The starting design was an 83-residue minibinder that laid two helices against HisH, a subunit of imidazole glycerol phosphate synthase from a Chloroflexota bacterium. All structures were computed, and every statement about binding came from a prediction of the interface rather than a measurement.

Target sequence: MTVIAIVDYGVNNLASVRNAIRAVGGEAQVTADAEVIDRAGGIVLPGVGAAPVGMERLRARGLEAVLRDVIARGTPALGICLGMQLLSEWSEEGDVPCLGILPGSTRLLRGAIKVPQIGWNQVRTRRDLRLWTGIPDNPYFYFVHSYICVPREQEAIAGETEYGESFASAVVSNAVWGTQFHPERSGKMGLCLIRNFVLTCEAAEKSANQPKETRSSGILGAL

Starting design: SSSSEESRRIRRDIAYEIGKIRYEIFNAMDEIDEAIEKLEEMAASGEDSEEAKEKIAQLRHYLAILEILKDELRDIALELLAQ

Modelled complex:
Amino acid sequence: MTVIAIVDYGVNNLASVRNAIRAVGGEAQVTADAEVIDRAGGIVLPGVGAAPVGMERLRARGLEAVLRDVIARGTPALGICLGMQLLSEWSEEGDVPCLGILPGSTRLLRGAIKVPQIGWNQVRTRRDLRLWTGIPDNPYFYFVHSYICVPREQEAIAGETEYGESFASAVVSNAVWGTQFHPERSGKMGLCLIRNFVLTCEAAEKSANQPKETRSSGILGAL
Amino acid sequence: SSSSEESRRIRRDIAYEIGKIRYEIFNAMDEIDEAIEKLEEMAASGEDSEEAKEKIAQLRHYLAILEILKDELRDIALELLAQ
């Protein structure tokens, strides 16, 4: 059973994420222990709140280095809301450097009459990505945010949302996923995305533990 | 039509208010989950274990009610946005 570490850096929403992972058959551990994070088969960086507070809390707990290291080794990672924003290089919110795992920055939403965006909105999905498996195009997800990520690399954009402007509401770069919306609060579509992440973590762990020449060629034709 | 545009605006405004209500429900559920976690620690210690188990069951009942409300509010909001 692959264990997914939910990074506890003193933010809310930890129980909701743990419960969502368990609801789709995954195994999750909420933790601030760097050794547990280092050995995990998957990482979720959750959170709500301001980027400078989030970064201060990661640094105070000594978690920056282990997060960079484990993700650089290819361990699947999912950043949710604030967690997605902290994966970027820099945030306009508080003018602070972030983890620098994903090229790009975050800035305040523009053009919208109501900020923060609160409630359901659609995502125009990039259909060739595993995170959308079993999810139709233009699904609704639950948003609560004032800032958005601006990826420097267009290929990282996995989904876009219109709210006064078009912005990247989901990103994928290698094994790193990011969602501005809260899949753990988005019902069936959100649980489907979380299940896709759990399965990705399980597949990555199995590949790491198998002899190099062992793979199923028959299944590849169905993907 | 301006009447159709006004109707869509009103529906979006109502869905926004529903979204805010759901946000507060999530916050309440998080607080209840935290209380359950502390009660689970008490039950594991063996002291007041029976009382802790009874409170956990009661709080889980309230979570189930909030889950139903949360899902119904989502359905209302999505129906409004579908038009």

The binder's first helix made most of the contacts. At one end, Asp13 formed a salt bridge with target Lys114, while Tyr16 lay against target Lys114 and Ile118 and hydrogen-bonded to the backbone of Pro116. Binder Lys20 also rested on Ile118. Midway along, the backbones of Gly19 and Tyr23 hydrogen-bonded to target Tyr142, Tyr23 met target Val144, and Arg22 leaned on target Trp120 and Tyr142. Further on, Phe26 and Asp30 engaged target Arg185, Asp30 hydrogen-bonded to target Ser16, and Asp33 reached target Ala15 and Asn19. From the second helix, Arg74, Leu78 and Leu81 covered target Trp120, with both leucines extending to target Tyr140. This design was the first reference, meaning the best so far, on which each variant was built and against which it was judged.

Glu37Asp shortened a first-helix side chain that only grazed target Arg18. Once it was introduced, the predicted interaction persisted essentially unaltered, and the reference stayed. Asp37 formed a salt bridge with Arg18, but such pairs compete with water and may add little net benefit.

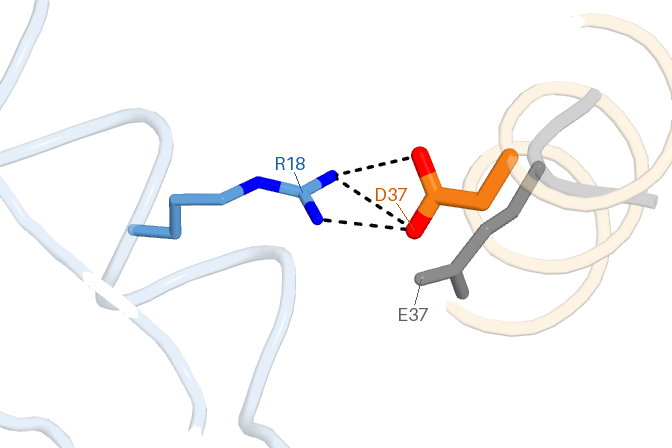
Glu37Asp beside target Arg18, with the old side chain in gray, the new one in orange and the target residue in blue. These views use one predicted model apiece and draw its polar contacts as dashes; only those that persist from model to model count as bonds in the text.

Leu78Asp replaced a second-helix leucine that lay on target Trp120 and Tyr140. Taken alone, this variant was predicted to bind far less tightly than the reference and was dropped. It could not be placed reliably on the target, plausibly because a carboxylate is costly to bury against aromatic rings.

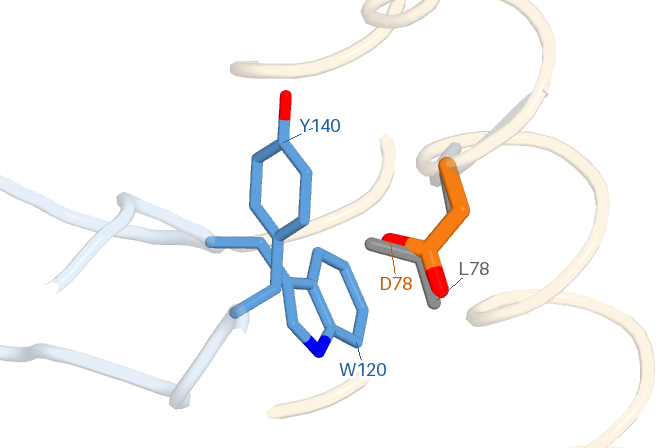
Leu78Asp laid onto the earlier design's pose, with target Trp120 and Tyr140.

Asp33Tyr changed a first-helix residue that touched target Ala15 and hydrogen-bonded to Asn19. If this replacement were made, the prediction indicated, binding would probably be improved, so the variant became the reference. Tyr33 kept both contacts, although binder Asp30 lost its salt bridge with target Arg185. The ring may have covered the target helix more fully while still offering a hydrogen bond.

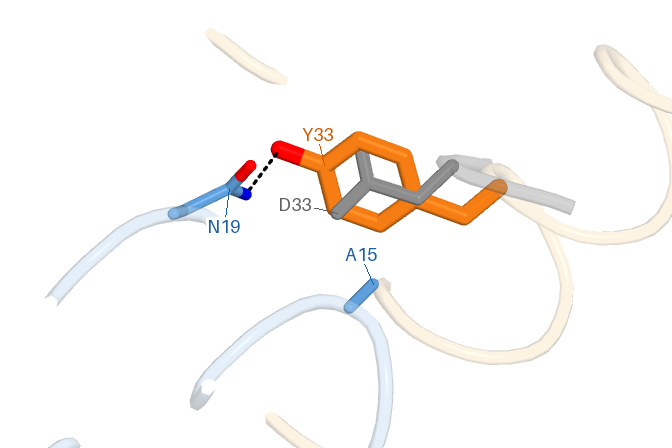
Asp33Tyr with target Ala15 and Asn19.

Arg74Thr put a short, neutral side chain where the second helix's arginine rested on target Trp120. Predicted affinity after the replacement was reduced, and the reference kept its arginine. Thr74 still touched Trp120, binder Arg22 gained a hydrogen bond to the backbone of target Arg185, and Asp30 regained its salt bridge. These contacts did not explain the decline.

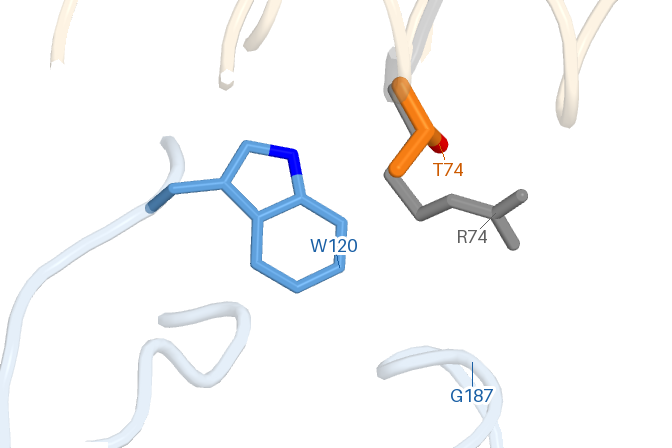
Arg74Thr with target Trp120 and Gly187.

Asp30Tyr altered a first-helix residue that, in this reference, only brushed target Asn12, Asn13, Ser16 and Arg185. The variant was modelled as binding far worse and was discarded. No dependable binding arrangement emerged. Light contact did not necessarily mean spare room, and this polar site probably suited a small acid better than a bulky ring.

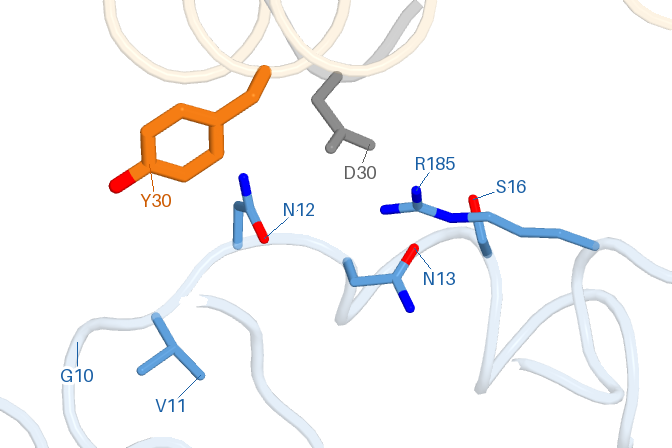
Asp30Tyr among target Asn12, Asn13, Ser16 and Arg185.

Leu81Ser exchanged the other second-helix leucine lying on target Trp120 and Tyr140. Should the binder carry it, affinity was expected to fall steeply, so Leu81 stayed. The binder's position became uncertain, which suggested that a small polar side chain left too much of the aromatic patch uncovered.

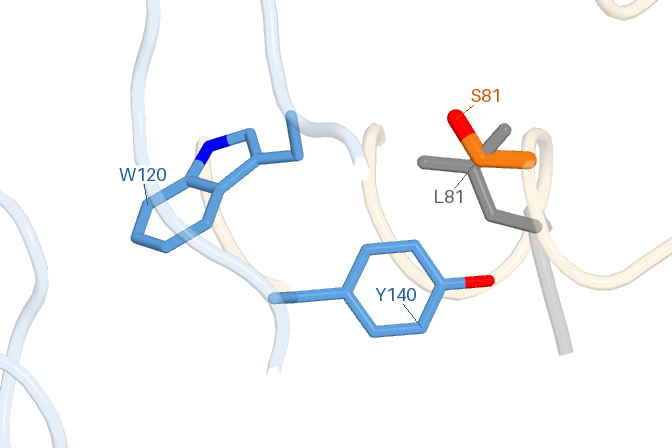
Leu81Ser with target Trp120 and Tyr140.

Arg74Tyr placed a ring where the arginine met target Trp120. Once it was introduced, the computed interaction weakened sharply, and the variant was set aside. There was no trustworthy pose from which to read contacts. A rigid ring may have been unable to fit a space that flexible arginine could occupy.

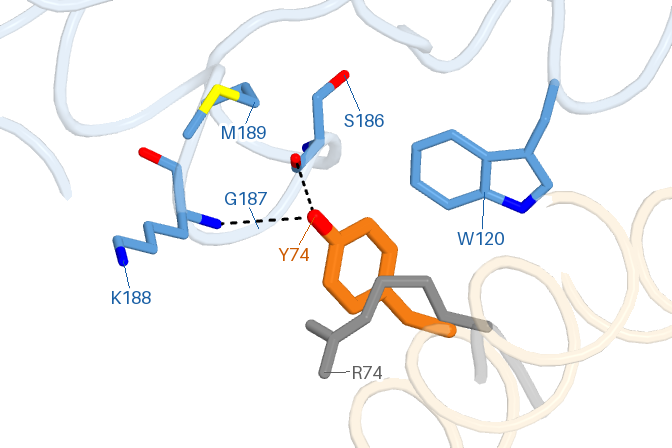
Arg74Tyr with target Trp120 and the stretch from Ser186 to Met189.

Leu78Ala trimmed the leucine on target Trp120 and Tyr140 to a methyl group. On its own, this variant was predicted to bind much less tightly than the reference and was not kept. It too lacked a reliable pose. Since alanine carries no charge, lost nonpolar bulk was the simplest explanation for both this result and that of Leu78Asp.

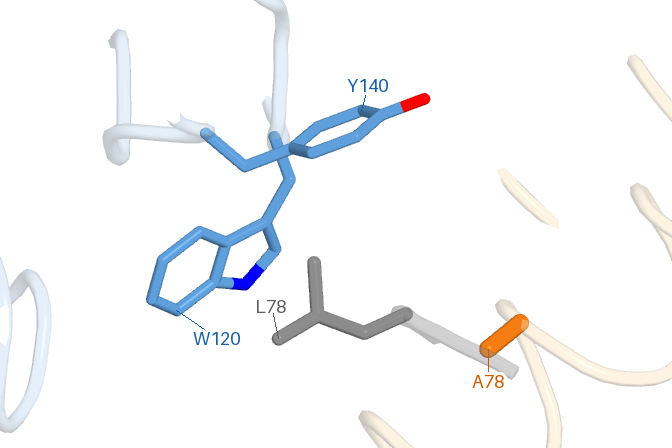
Leu78Ala with target Trp120 and Tyr140.

Arg22Val replaced the first-helix arginine that leaned on target Trp120 and Tyr142. If it were made, binding was expected to be greatly improved, and this variant, which retained Tyr33, became the reference. Val22 touched only Tyr142, but binder Phe26 now also reached that ring, and Asp30 recovered its salt bridge with target Arg185. Removing a long, positive side chain near Arg185 may have eased crowding or repulsion and let the neighbours settle.

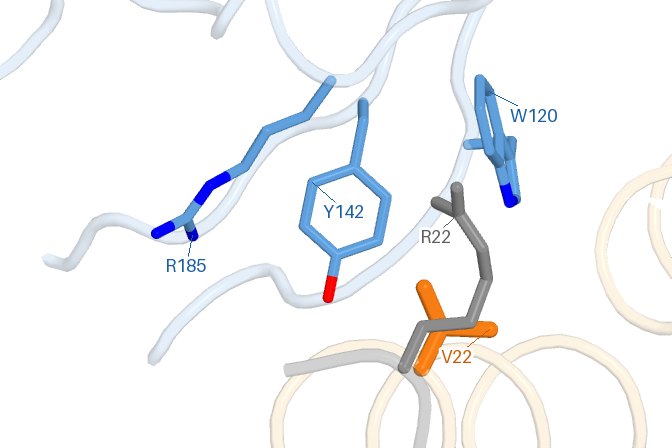
Arg22Val with target Trp120, Tyr142 and Arg185.

Ala82Thr enlarged a residue at the end of the second helix that scarcely reached target Tyr140. Computed affinity afterwards was about unchanged, and Ala82 remained. Thr82 sat against Tyr140, and binder Asp30 gained a hydrogen bond to the backbone of target Asn13, but these additions apparently counted for little.

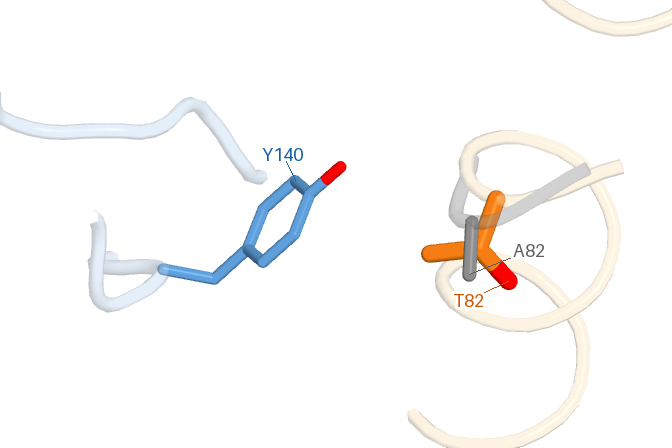
Ala82Thr beside target Tyr140.

Arg74Thr was tried again, now alongside Val22, with the arginine still resting on target Trp120. The variant was predicted to bind about as well as the reference and was not adopted. Thr74 preserved the Trp120 contact. The contrast with its earlier cost suggested that the effect of this replacement depended on binder position 22, whose arginine had shared the same tryptophan.

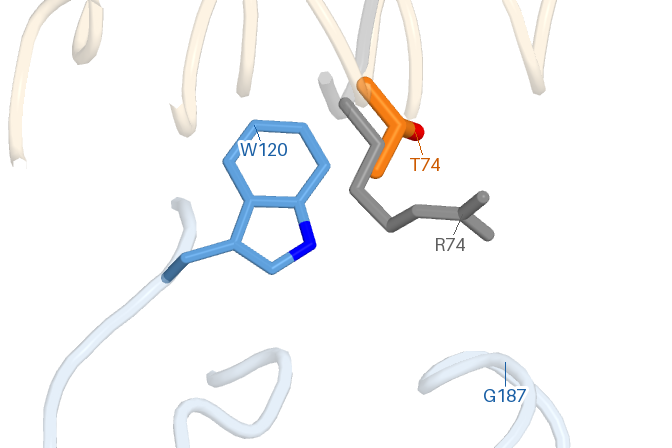
Arg74Thr in the Val22 background, with target Trp120 and Gly187.

Glu37Leu removed a first-helix acid that by now formed a salt bridge with target Arg18. Should the binder carry it, affinity was expected to hold steady, and the reference stood. Leu37 only skimmed Arg18, a further sign that the salt bridge probably contributed little.

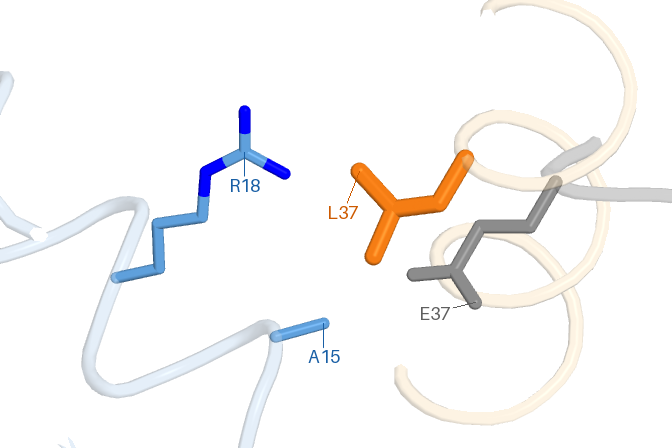
Glu37Leu with target Ala15 and Arg18.

Arg9Gln neutralized a residue early in the first helix that had no lasting contact with the target. Once it was introduced, the modelled interaction remained much the same, so Arg9 was retained. Gln9 likewise found no steady partner, which probably explained the indifference. Binder Asp30 again picked up a hydrogen bond to the backbone of target Asn13, without evident benefit.

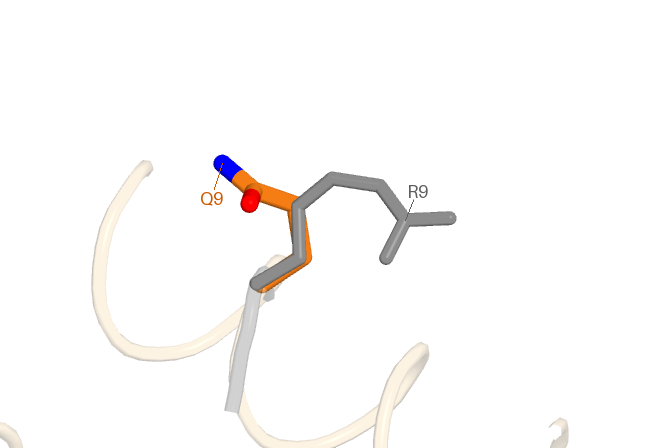
Arg9Gln, with no target residue close enough to be drawn.

Glu17Pro+Ala77Thr+Leu78Phe+Leu81Met changed both helices. In the first, Glu17 had grazed target Lys114. In the second, Ala77 had rested on target Trp120, and the leucines on Trp120 and Tyr140. Taken as a whole, the variant was predicted to bind far less tightly and was rejected. Phe78 still met both rings, but Thr77 and Met81 made only glancing contact and Pro17 had no steady partner. Binder Asp13 lost its salt bridge with Lys114, while Arg12 came against target Ile113. Proline may have distorted the first helix, and packing on the second seemed looser, but no single replacement could be blamed.

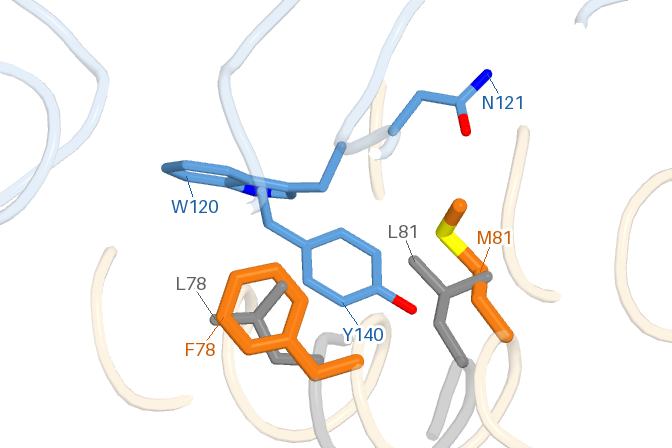
Leu78Phe+Leu81Met with target Trp120, Asn121 and Tyr140.

Ser1Asn+Tyr23Leu+Glu37Asp+Arg74Thr involved a terminal loop residue with no steady target contact and three helical positions. Tyr23 had touched target Val144 and hydrogen-bonded through its backbone to Tyr142, Glu37 had paired with target Arg18, and Arg74 had lain on target Trp120. If these replacements were made together, the prediction indicated, binding would probably be improved, and the variant became the reference. Asn1 stayed free and the other three kept their predecessors' partners, so the contacts did not account for the gain. Glu37Asp and Arg74Thr had not helped singly, which made Leu23 against nonpolar Val144 a candidate, but no variant isolated it.

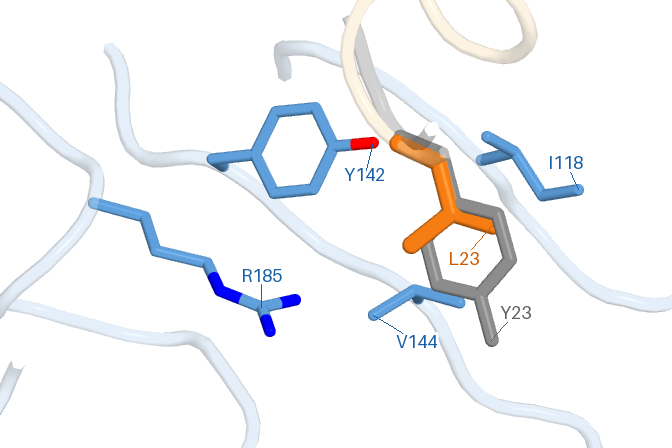
Tyr23Leu with target Ile118, Tyr142, Val144 and Arg185.

The best design overall therefore carried Ser1Asn+Arg22Val+Tyr23Leu+Asp33Tyr+Glu37Asp+Arg74Thr. It was predicted to bind far better than the start, with a confidently modelled interface.

Final design: NSSSEESRRIRRDIAYEIGKIVLEIFNAMDEIYEAIDKLEEMAASGEDSEEAKEKIAQLRHYLAILEILKDELTDIALELLAQ

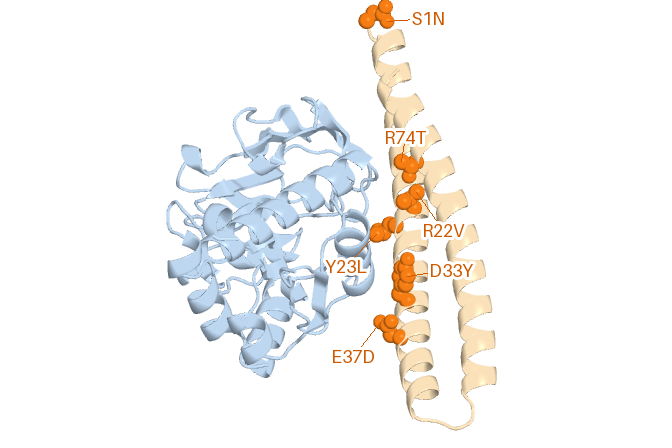
The whole final complex, with the target in pale blue, the binder in pale orange and the side chains that differ from the start as orange spheres.

The predictions favored leucines at binder positions 78 and 81 to cover target Trp120 and Tyr140, and disfavored the smaller or polar residues tried there. They preferred compact, nonpolar valine to arginine at position 22, with Phe26 joining it on target Tyr142, and a small acid at position 30 beside target Ser16 and Arg185. Tyrosine suited position 33, against target Ala15 and Asn19, but was a residue to avoid at 30 and 74. Position 74 accepted arginine, or threonine once Val22 was present, and leucine at 23 was compatible with target Val144. Asp13, Tyr16, Gly19 and Lys20 held their contacts in the final design but were never varied, and proline within the first helix remained suspect. The single replacements at binder positions 9, 37 and 82 made little difference to predicted binding.